Student: The target is an MpsC domain-containing protein from Bacillota, part of a Na+-translocating membrane potential-generating system, and this may be just one domain of it. Its sequence: MTKERMNAIRIIDELIAYFFAQQITDINIDLDYGLSQTEISVQGPCKEEPADLDQLEDVLNSERQEELEEYYSSLLGENRNYHELNLLGALVDGADITFDNQQLSITVYRKRS

The binder is an antibody Fv, numbered sequentially along each chain: VH: EVQLLESGGDLIQPGGSLRLSCAASGVTVRYNYMSWVRQAPGKGLEWVSIITRKGDTYYADSVKGRFTISRDNSKNTLYLQMHSLRAEDTAVYYCARFLYKNGFDVWGKGTTVTVSS VL: DIVMTQSPSFLSASVGDRVTITCRASQGISNGLAWYQQKPGKAPKLLIQANFILRSGVPSRFSGSGSGTEFTLTISSLQPEDFATYYCQQVYSLSLTFGQGTKVEIK

In silico complex, binder last:
Amino acid sequence: MTKERMNAIRIIDELIAYFFAQQITDINIDLDYGLSQTEISVQGPCKEEPADLDQLEDVLNSERQEELEEYYSSLLGENRNYHELNLLGALVDGADITFDNQQLSITVYRKRS
Amino acid sequence: EVQLLESGGDLIQPGGSLRLSCAASGVTVRYNYMSWVRQAPGKGLEWVSIITRKGDTYYADSVKGRFTISRDNSKNTLYLQMHSLRAEDTAVYYCARFLYKNGFDVWGKGTTVTVSS
Amino acid sequence: DIVMTQSPSFLSASVGDRVTITCRASQGISNGLAWYQQKPGKAPKLLIQANFILRSGVPSRFSGSGSGTEFTLTISSLQPEDFATYYCQQVYSLSLTFGQGTKVEIK
């Protein structure tokens, strides 16, 4: 399995974990594993605005750095709450986050090198 | 399914006042960064004002003190109150949703304001 | 305010040409650069966010590059539907300034 396919799986895993933390269990996932970029969309019903939207946007839209990607990838499974947003931020180049009509929608992008 | 619809553009004399409205559907004004962007005839895009999720407001220097952005969350509507209008305020005014740190992904069709004697 | 300067202001090109548009920021804006396409009488359309991320549905002939203060939009093989005006915008700060635009016309 290629590094990029493994990263796509890791991103989906972390996004699903985030939705579970928001008590969202009716989840739709769309993966577009394209030639130039990977796009992953996750949506589900969410009765209340997540309190951490601004933080999530800041982390997921920060410039991706290779050292942080490798560092946080090595910590998978040890301290979930401490690292879950930082791992996502280290794996993606950007994200669109919306909460409209009681639906949380997160689309993340990863550029192919 | 997602729509922003501006209204309230008119022909008005210099010094006049006008209020623009933007009715949103598929976009919840309360949970989004909402903005006005204008374009004078034959000219480029100019950002005018933005209101954040928390209700904080920001303005371009060219409109500070004359324009006020606001929202009515119960009507899901964004407003731009304009005072002391000048000829240089003549433009198509767009309502737009700002994806924080990314850009304006949803735009209305615009409403035309003409300031002329 | 962060001033965004585009070049060229006008570009005449033929179908199939490689087109490059440059945008410069008056200070560093990290990954805070967006590109828009606007056709006459229409609202702008967001093409690229975060310097190089293509919006869903944007053809792969479009690409963005650059960081810091200098950025480019490239159309690898110009198509008839690509004749439009293109704008860059900084989204690093909430002053959200646009470049002055680049009109791409048929030669």

Where does it sit?

Tutor: On an acidic surface spanning a helix, including D54, E57 and D58, strands carrying D96 and D100, and nearby loops. Residues without a chain label are the target's. All structures and binding effects here are computed, not measured.

Student: The first round is heavy-chain Y33->L in CDR-H1, where the tyrosine grazes D54. What happens?

Tutor: Predicted affinity is essentially unchanged, so the starting design remains the baseline. Leucine makes no lasting contact. Elsewhere, heavy-chain K101 loses its salt bridge to D58 and light-chain I53 settles against K111. The ring seems dispensable.

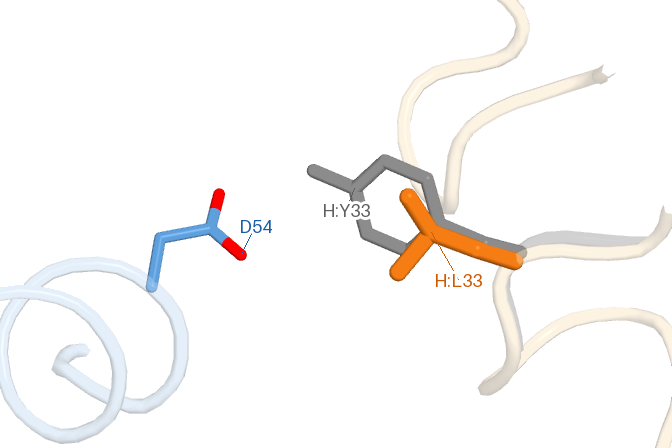
Heavy-chain Y33->L beside D54, with the old side chain gray, the new one orange and target residues blue. Throughout, dashed lines are the polar contacts of just the one model drawn; only those that persist from model to model count as bonds in the text.

Student: And heavy-chain F104->M, at a CDR-H3 position with no persistent target contact?

Tutor: The predicted effect is neutral, and we keep phenylalanine. Methionine doesn't engage the target either.

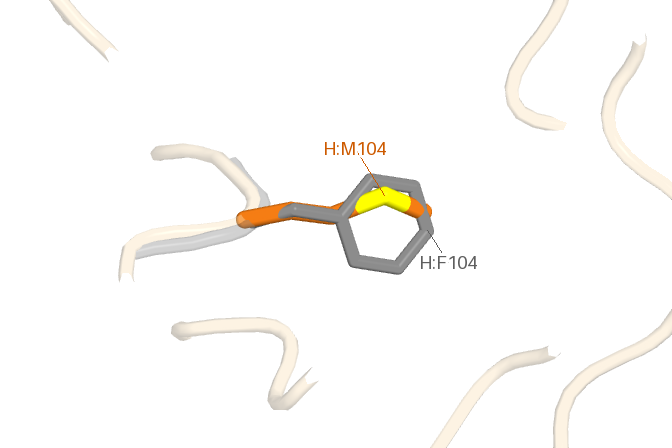
Heavy-chain F104->M, with no target residue near enough to show.

Student: Light-chain S30 in CDR-L1 hydrogen-bonds to E63. What about S30->H?

Tutor: It is predicted to bind about equally well, so serine stays. Histidine preserves the bond and also rests against E63, suggesting that either polar side chain serves.

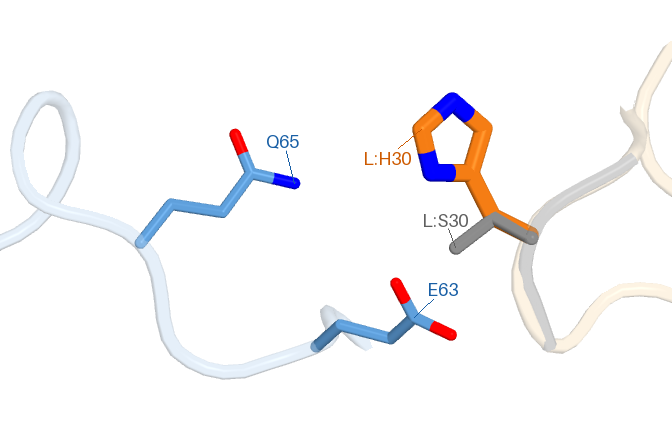
Light-chain S30->H with E63 and Q65.

Student: What does heavy-chain N32->Y do? That CDR-H1 asparagine hydrogen-bonds to D100.

Tutor: The modelled interaction holds level, and the baseline stands. Tyrosine keeps the bond and lies against T98 and D100, while heavy-chain Y31 also meets D100. However, heavy-chain R97 loses its salt bridge to D100, so gains and losses may cancel.

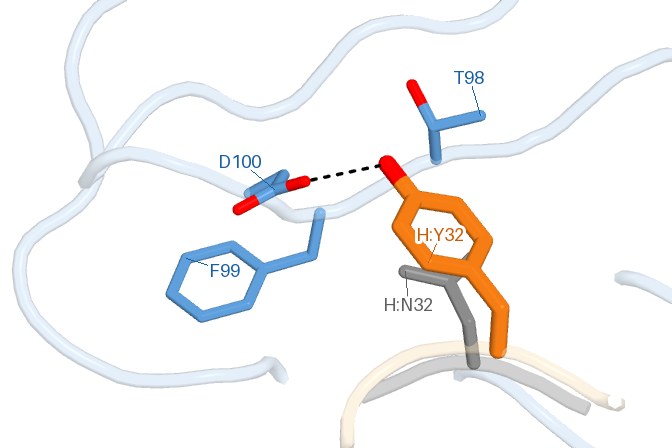
Heavy-chain N32->Y with T98, F99 and D100.

Student: Heavy-chain R53 in CDR-H2 forms salt bridges with D54 and E57. How does R53->E fare?

Tutor: It is predicted to bind far worse and is dropped. The antibody can no longer be placed reliably, so new contacts are unknown. Presumably, losing the positive partner of those helix carboxylates is costly, and glutamate may add repulsion.

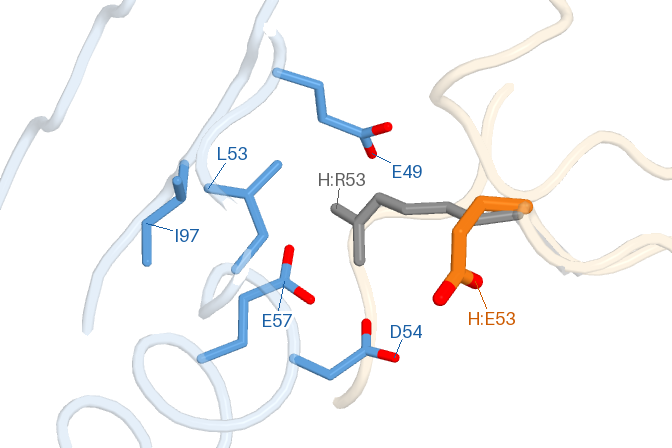
Heavy-chain R53->E overlaid on the baseline pose, with E49, L53, D54, E57 and I97.

Student: Next is heavy-chain T28->D in CDR-H1. The threonine hydrogen-bonds to D100 through both backbone and side chain.

Tutor: Predicted affinity increases, and this becomes the baseline. Aspartate retains the backbone bond to D100 and gains a hydrogen bond to the backbone of N101. It also puts a negative charge near D100, normally a liability. The new bond may outweigh that, since carboxylates are good acceptors for backbone NH groups.

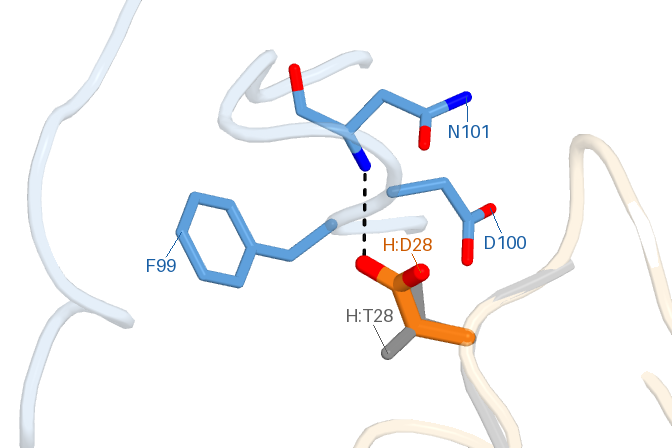
Heavy-chain T28->D with F99, D100 and N101.

Student: In CDR-H3, heavy-chain Y100 leans on E57. What comes of Y100->G?

Tutor: There is no clear change in predicted affinity, and tyrosine is retained. Glycine's backbone hydrogen-bonds to N61, while heavy-chain K101 stops resting on N61. The new bond may offset the lost packing.

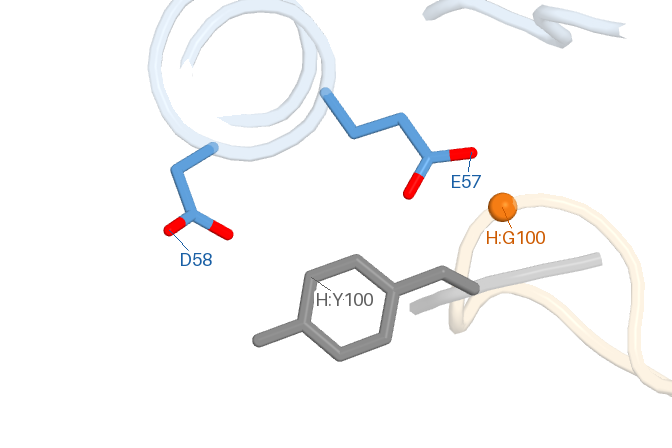
Heavy-chain Y100->G with E57 and D58.

Student: And heavy-chain T57->I in CDR-H2, where threonine has no regular target partner?

Tutor: That is computed to be neutral and isn't adopted. Isoleucine finds no partner either.

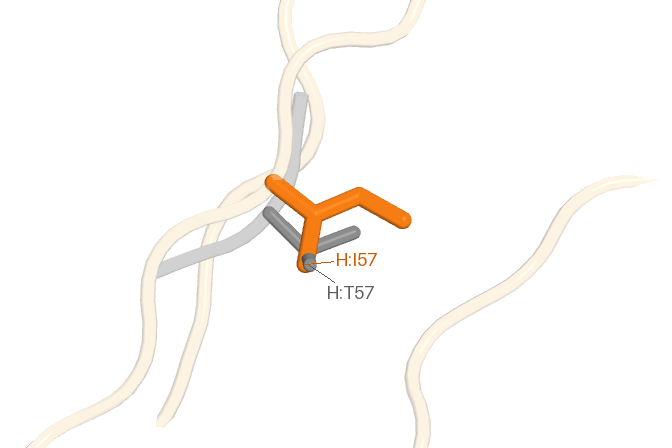
Heavy-chain T57->I, with no target residue within drawing range.

Student: Light-chain R55 in CDR-L2 makes a salt bridge with D96. What about R55->L?

Tutor: The modelled interaction gets much weaker, so arginine stays. Leucine only brushes Y109. It cannot pair with a carboxylate, and the likely cost is leaving D96 without that positive partner.

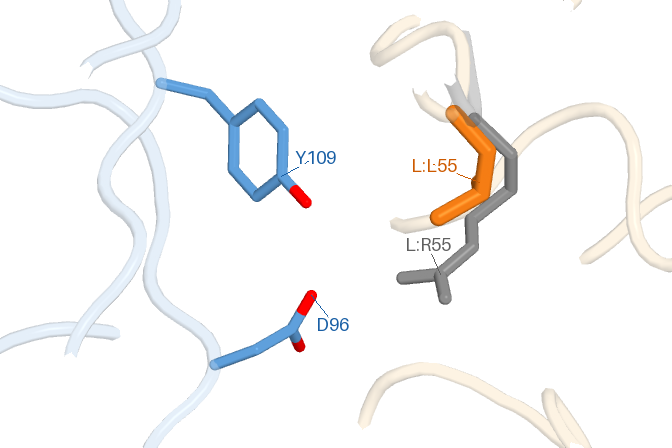
Light-chain R55->L with D96 and Y109.

Student: What does heavy-chain R53->L do to the position that pairs with D54 and E57?

Tutor: The predicted effect is strongly negative, and the baseline is kept. No dependable pose emerges. Since uncharged leucine fares badly as well as glutamate, repulsion alone is an unlikely explanation; arginine's salt bridges themselves appear to matter.

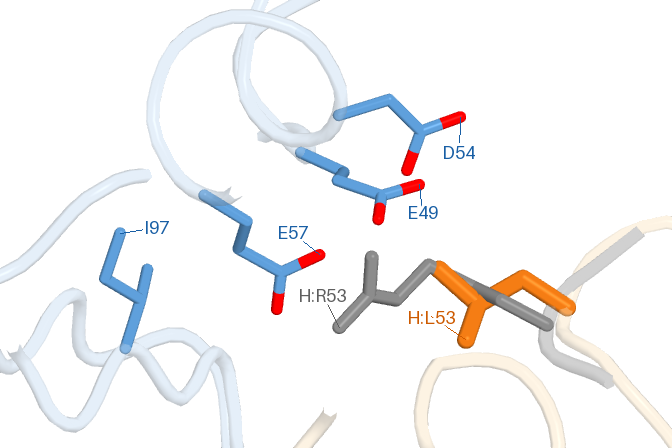
Heavy-chain R53->L overlaid on the baseline pose, with E49, D54, E57 and I97.

Student: Heavy-chain Y31 in CDR-H1 lies against E49 and F99. How about Y31->S?

Tutor: The modelled interaction is about as strong as before, and we keep tyrosine. Serine hydrogen-bonds to E49 and still touches F99, while heavy-chain Y100 gains a hydrogen bond to D58. A small polar residue can apparently stand in for the ring.

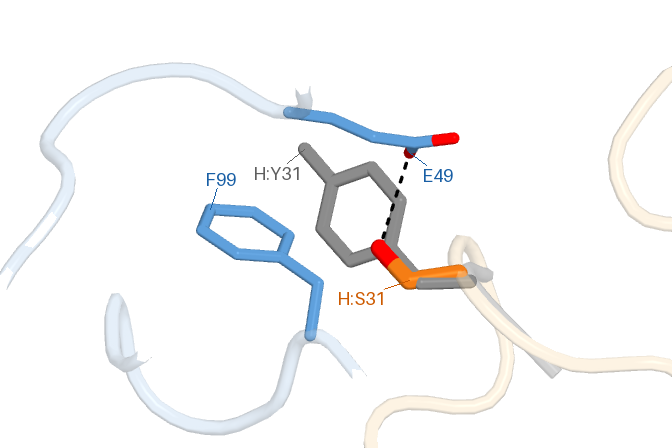
Heavy-chain Y31->S with E49 and F99.

Student: Now heavy-chain N102->A in CDR-H3. The asparagine hydrogen-bonds to D96 and the backbone of A95.

Tutor: This substitution is computed to be favorable and joins the baseline. Alanine gives up those bonds and hardly reaches D96, and heavy-chain K101 loses its salt bridge to D58. Meanwhile heavy-chain Y100 hydrogen-bonds to D58, light-chain Q49 meets Y109, and light-chain I53 meets K111. Perhaps a smaller side chain lets the surfaces settle together, but some of these shifts also occur in neutral rounds, so the contacts don't fully explain the gain.

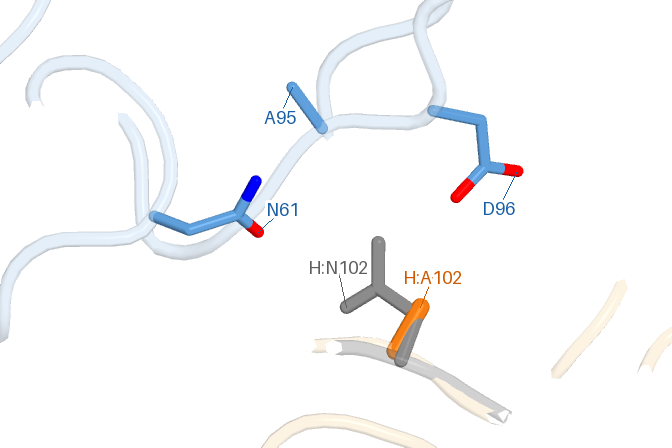
Heavy-chain N102->A with N61, A95 and D96.

Student: What of light-chain S95->T in CDR-L3, where serine makes no sustained target contact?

Tutor: Predicted affinity stays level, and so serine remains. Threonine is likewise unengaged, and light-chain I53 slips off K111 without evident cost.

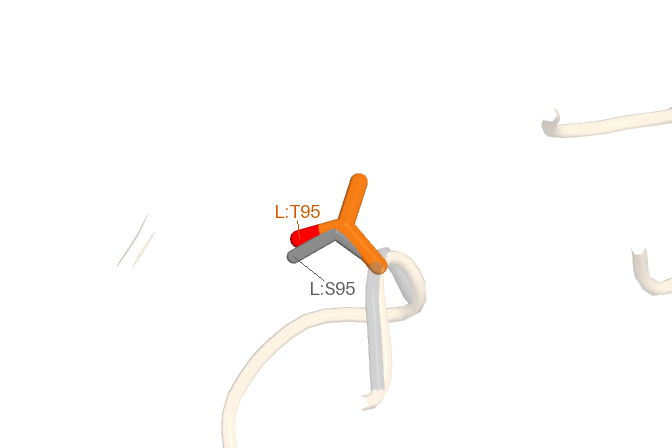
Light-chain S95->T, with no target residue close enough to appear.

Student: Light-chain G32 in CDR-L1 also lacks a stable contact. What does G32->H do?

Tutor: It is predicted to bind neither better nor worse, and isn't carried forward. Histidine skims N61. Light-chain N31 loses its hydrogen bond to the N61 backbone and its packing against E63, and light-chain I53 leaves K111, suggesting these contacts are not crucial.

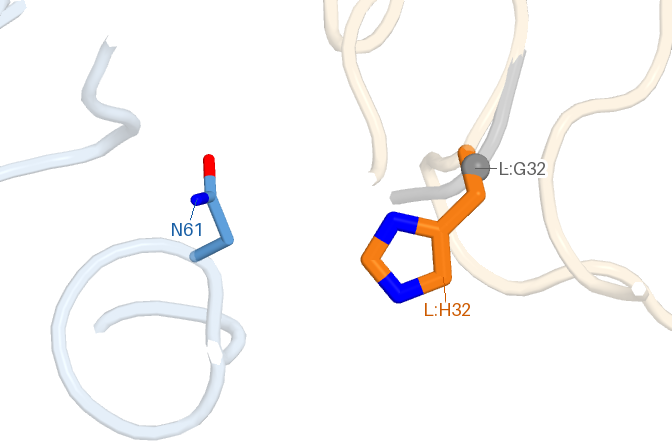
Light-chain G32->H with N61.

Student: And heavy-chain Y31->D, replacing the ring that rests on E49 and F99?

Tutor: Predicted affinity decreases sharply, so tyrosine stays. The pose is too uncertain to read contacts from. Because serine is tolerated, losing the ring is probably not the cause; a negative charge beside E49 is the likelier problem.

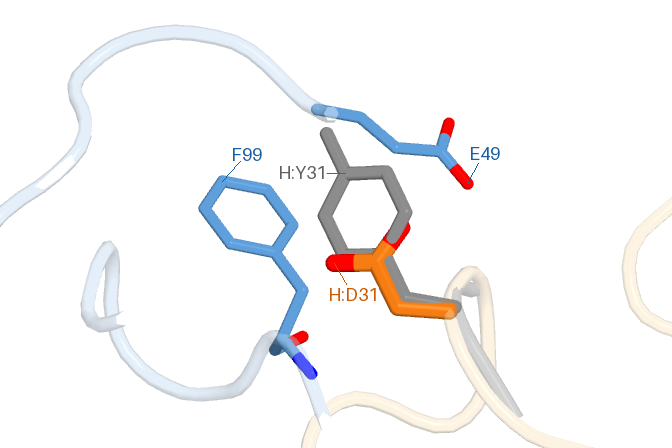
Heavy-chain Y31->D overlaid on the baseline pose, with E49 and F99.

Student: Which design comes out best overall?

Tutor: The one with heavy-chain T28->D + N102->A. It is predicted to bind better than the start, with a confidently modelled interface. Its sequence: VH: EVQLLESGGDLIQPGGSLRLSCAASGVDVRYNYMSWVRQAPGKGLEWVSIITRKGDTYYADSVKGRFTISRDNSKNTLYLQMHSLRAEDTAVYYCARFLYKAGFDVWGKGTTVTVSS VL: DIVMTQSPSFLSASVGDRVTITCRASQGISNGLAWYQQKPGKAPKLLIQANFILRSGVPSRFSGSGSGTEFTLTISSLQPEDFATYYCQQVYSLSLTFGQGTKVEIK

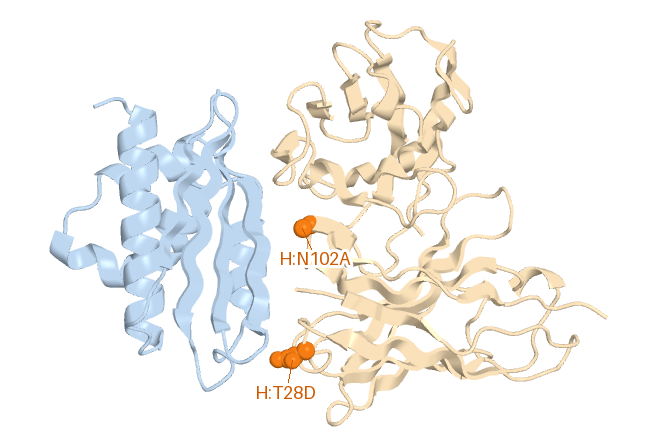
The whole final complex, with the target pale blue, the binder pale orange and side chains that differ from the start as orange spheres.

Student: So what does this target want from a binder?

Tutor: The predictions chiefly favor arginines facing its acidic patches: heavy-chain R53 against D54 and E57, and light-chain R55 against D96. They also favor aspartate at heavy-chain 28, reaching the N101 backbone, and little alanine over asparagine at heavy-chain 102.

Around these, heavy-chain N32 and R97 engage D100, and light-chain F52 and I53 cover D93 and its neighbors, though their necessity is unestablished. Heavy-chain 31 accepts tyrosine or serine, and light-chain 30 serine or histidine. Substitutions away from the contact surface make little predicted difference.

The predictions argue against removing the positive charge at heavy-chain 53 or light-chain 55, and against placing aspartate at heavy-chain 31, beside E49. On this acidic surface, an added negative charge is favored only where it finds a backbone partner.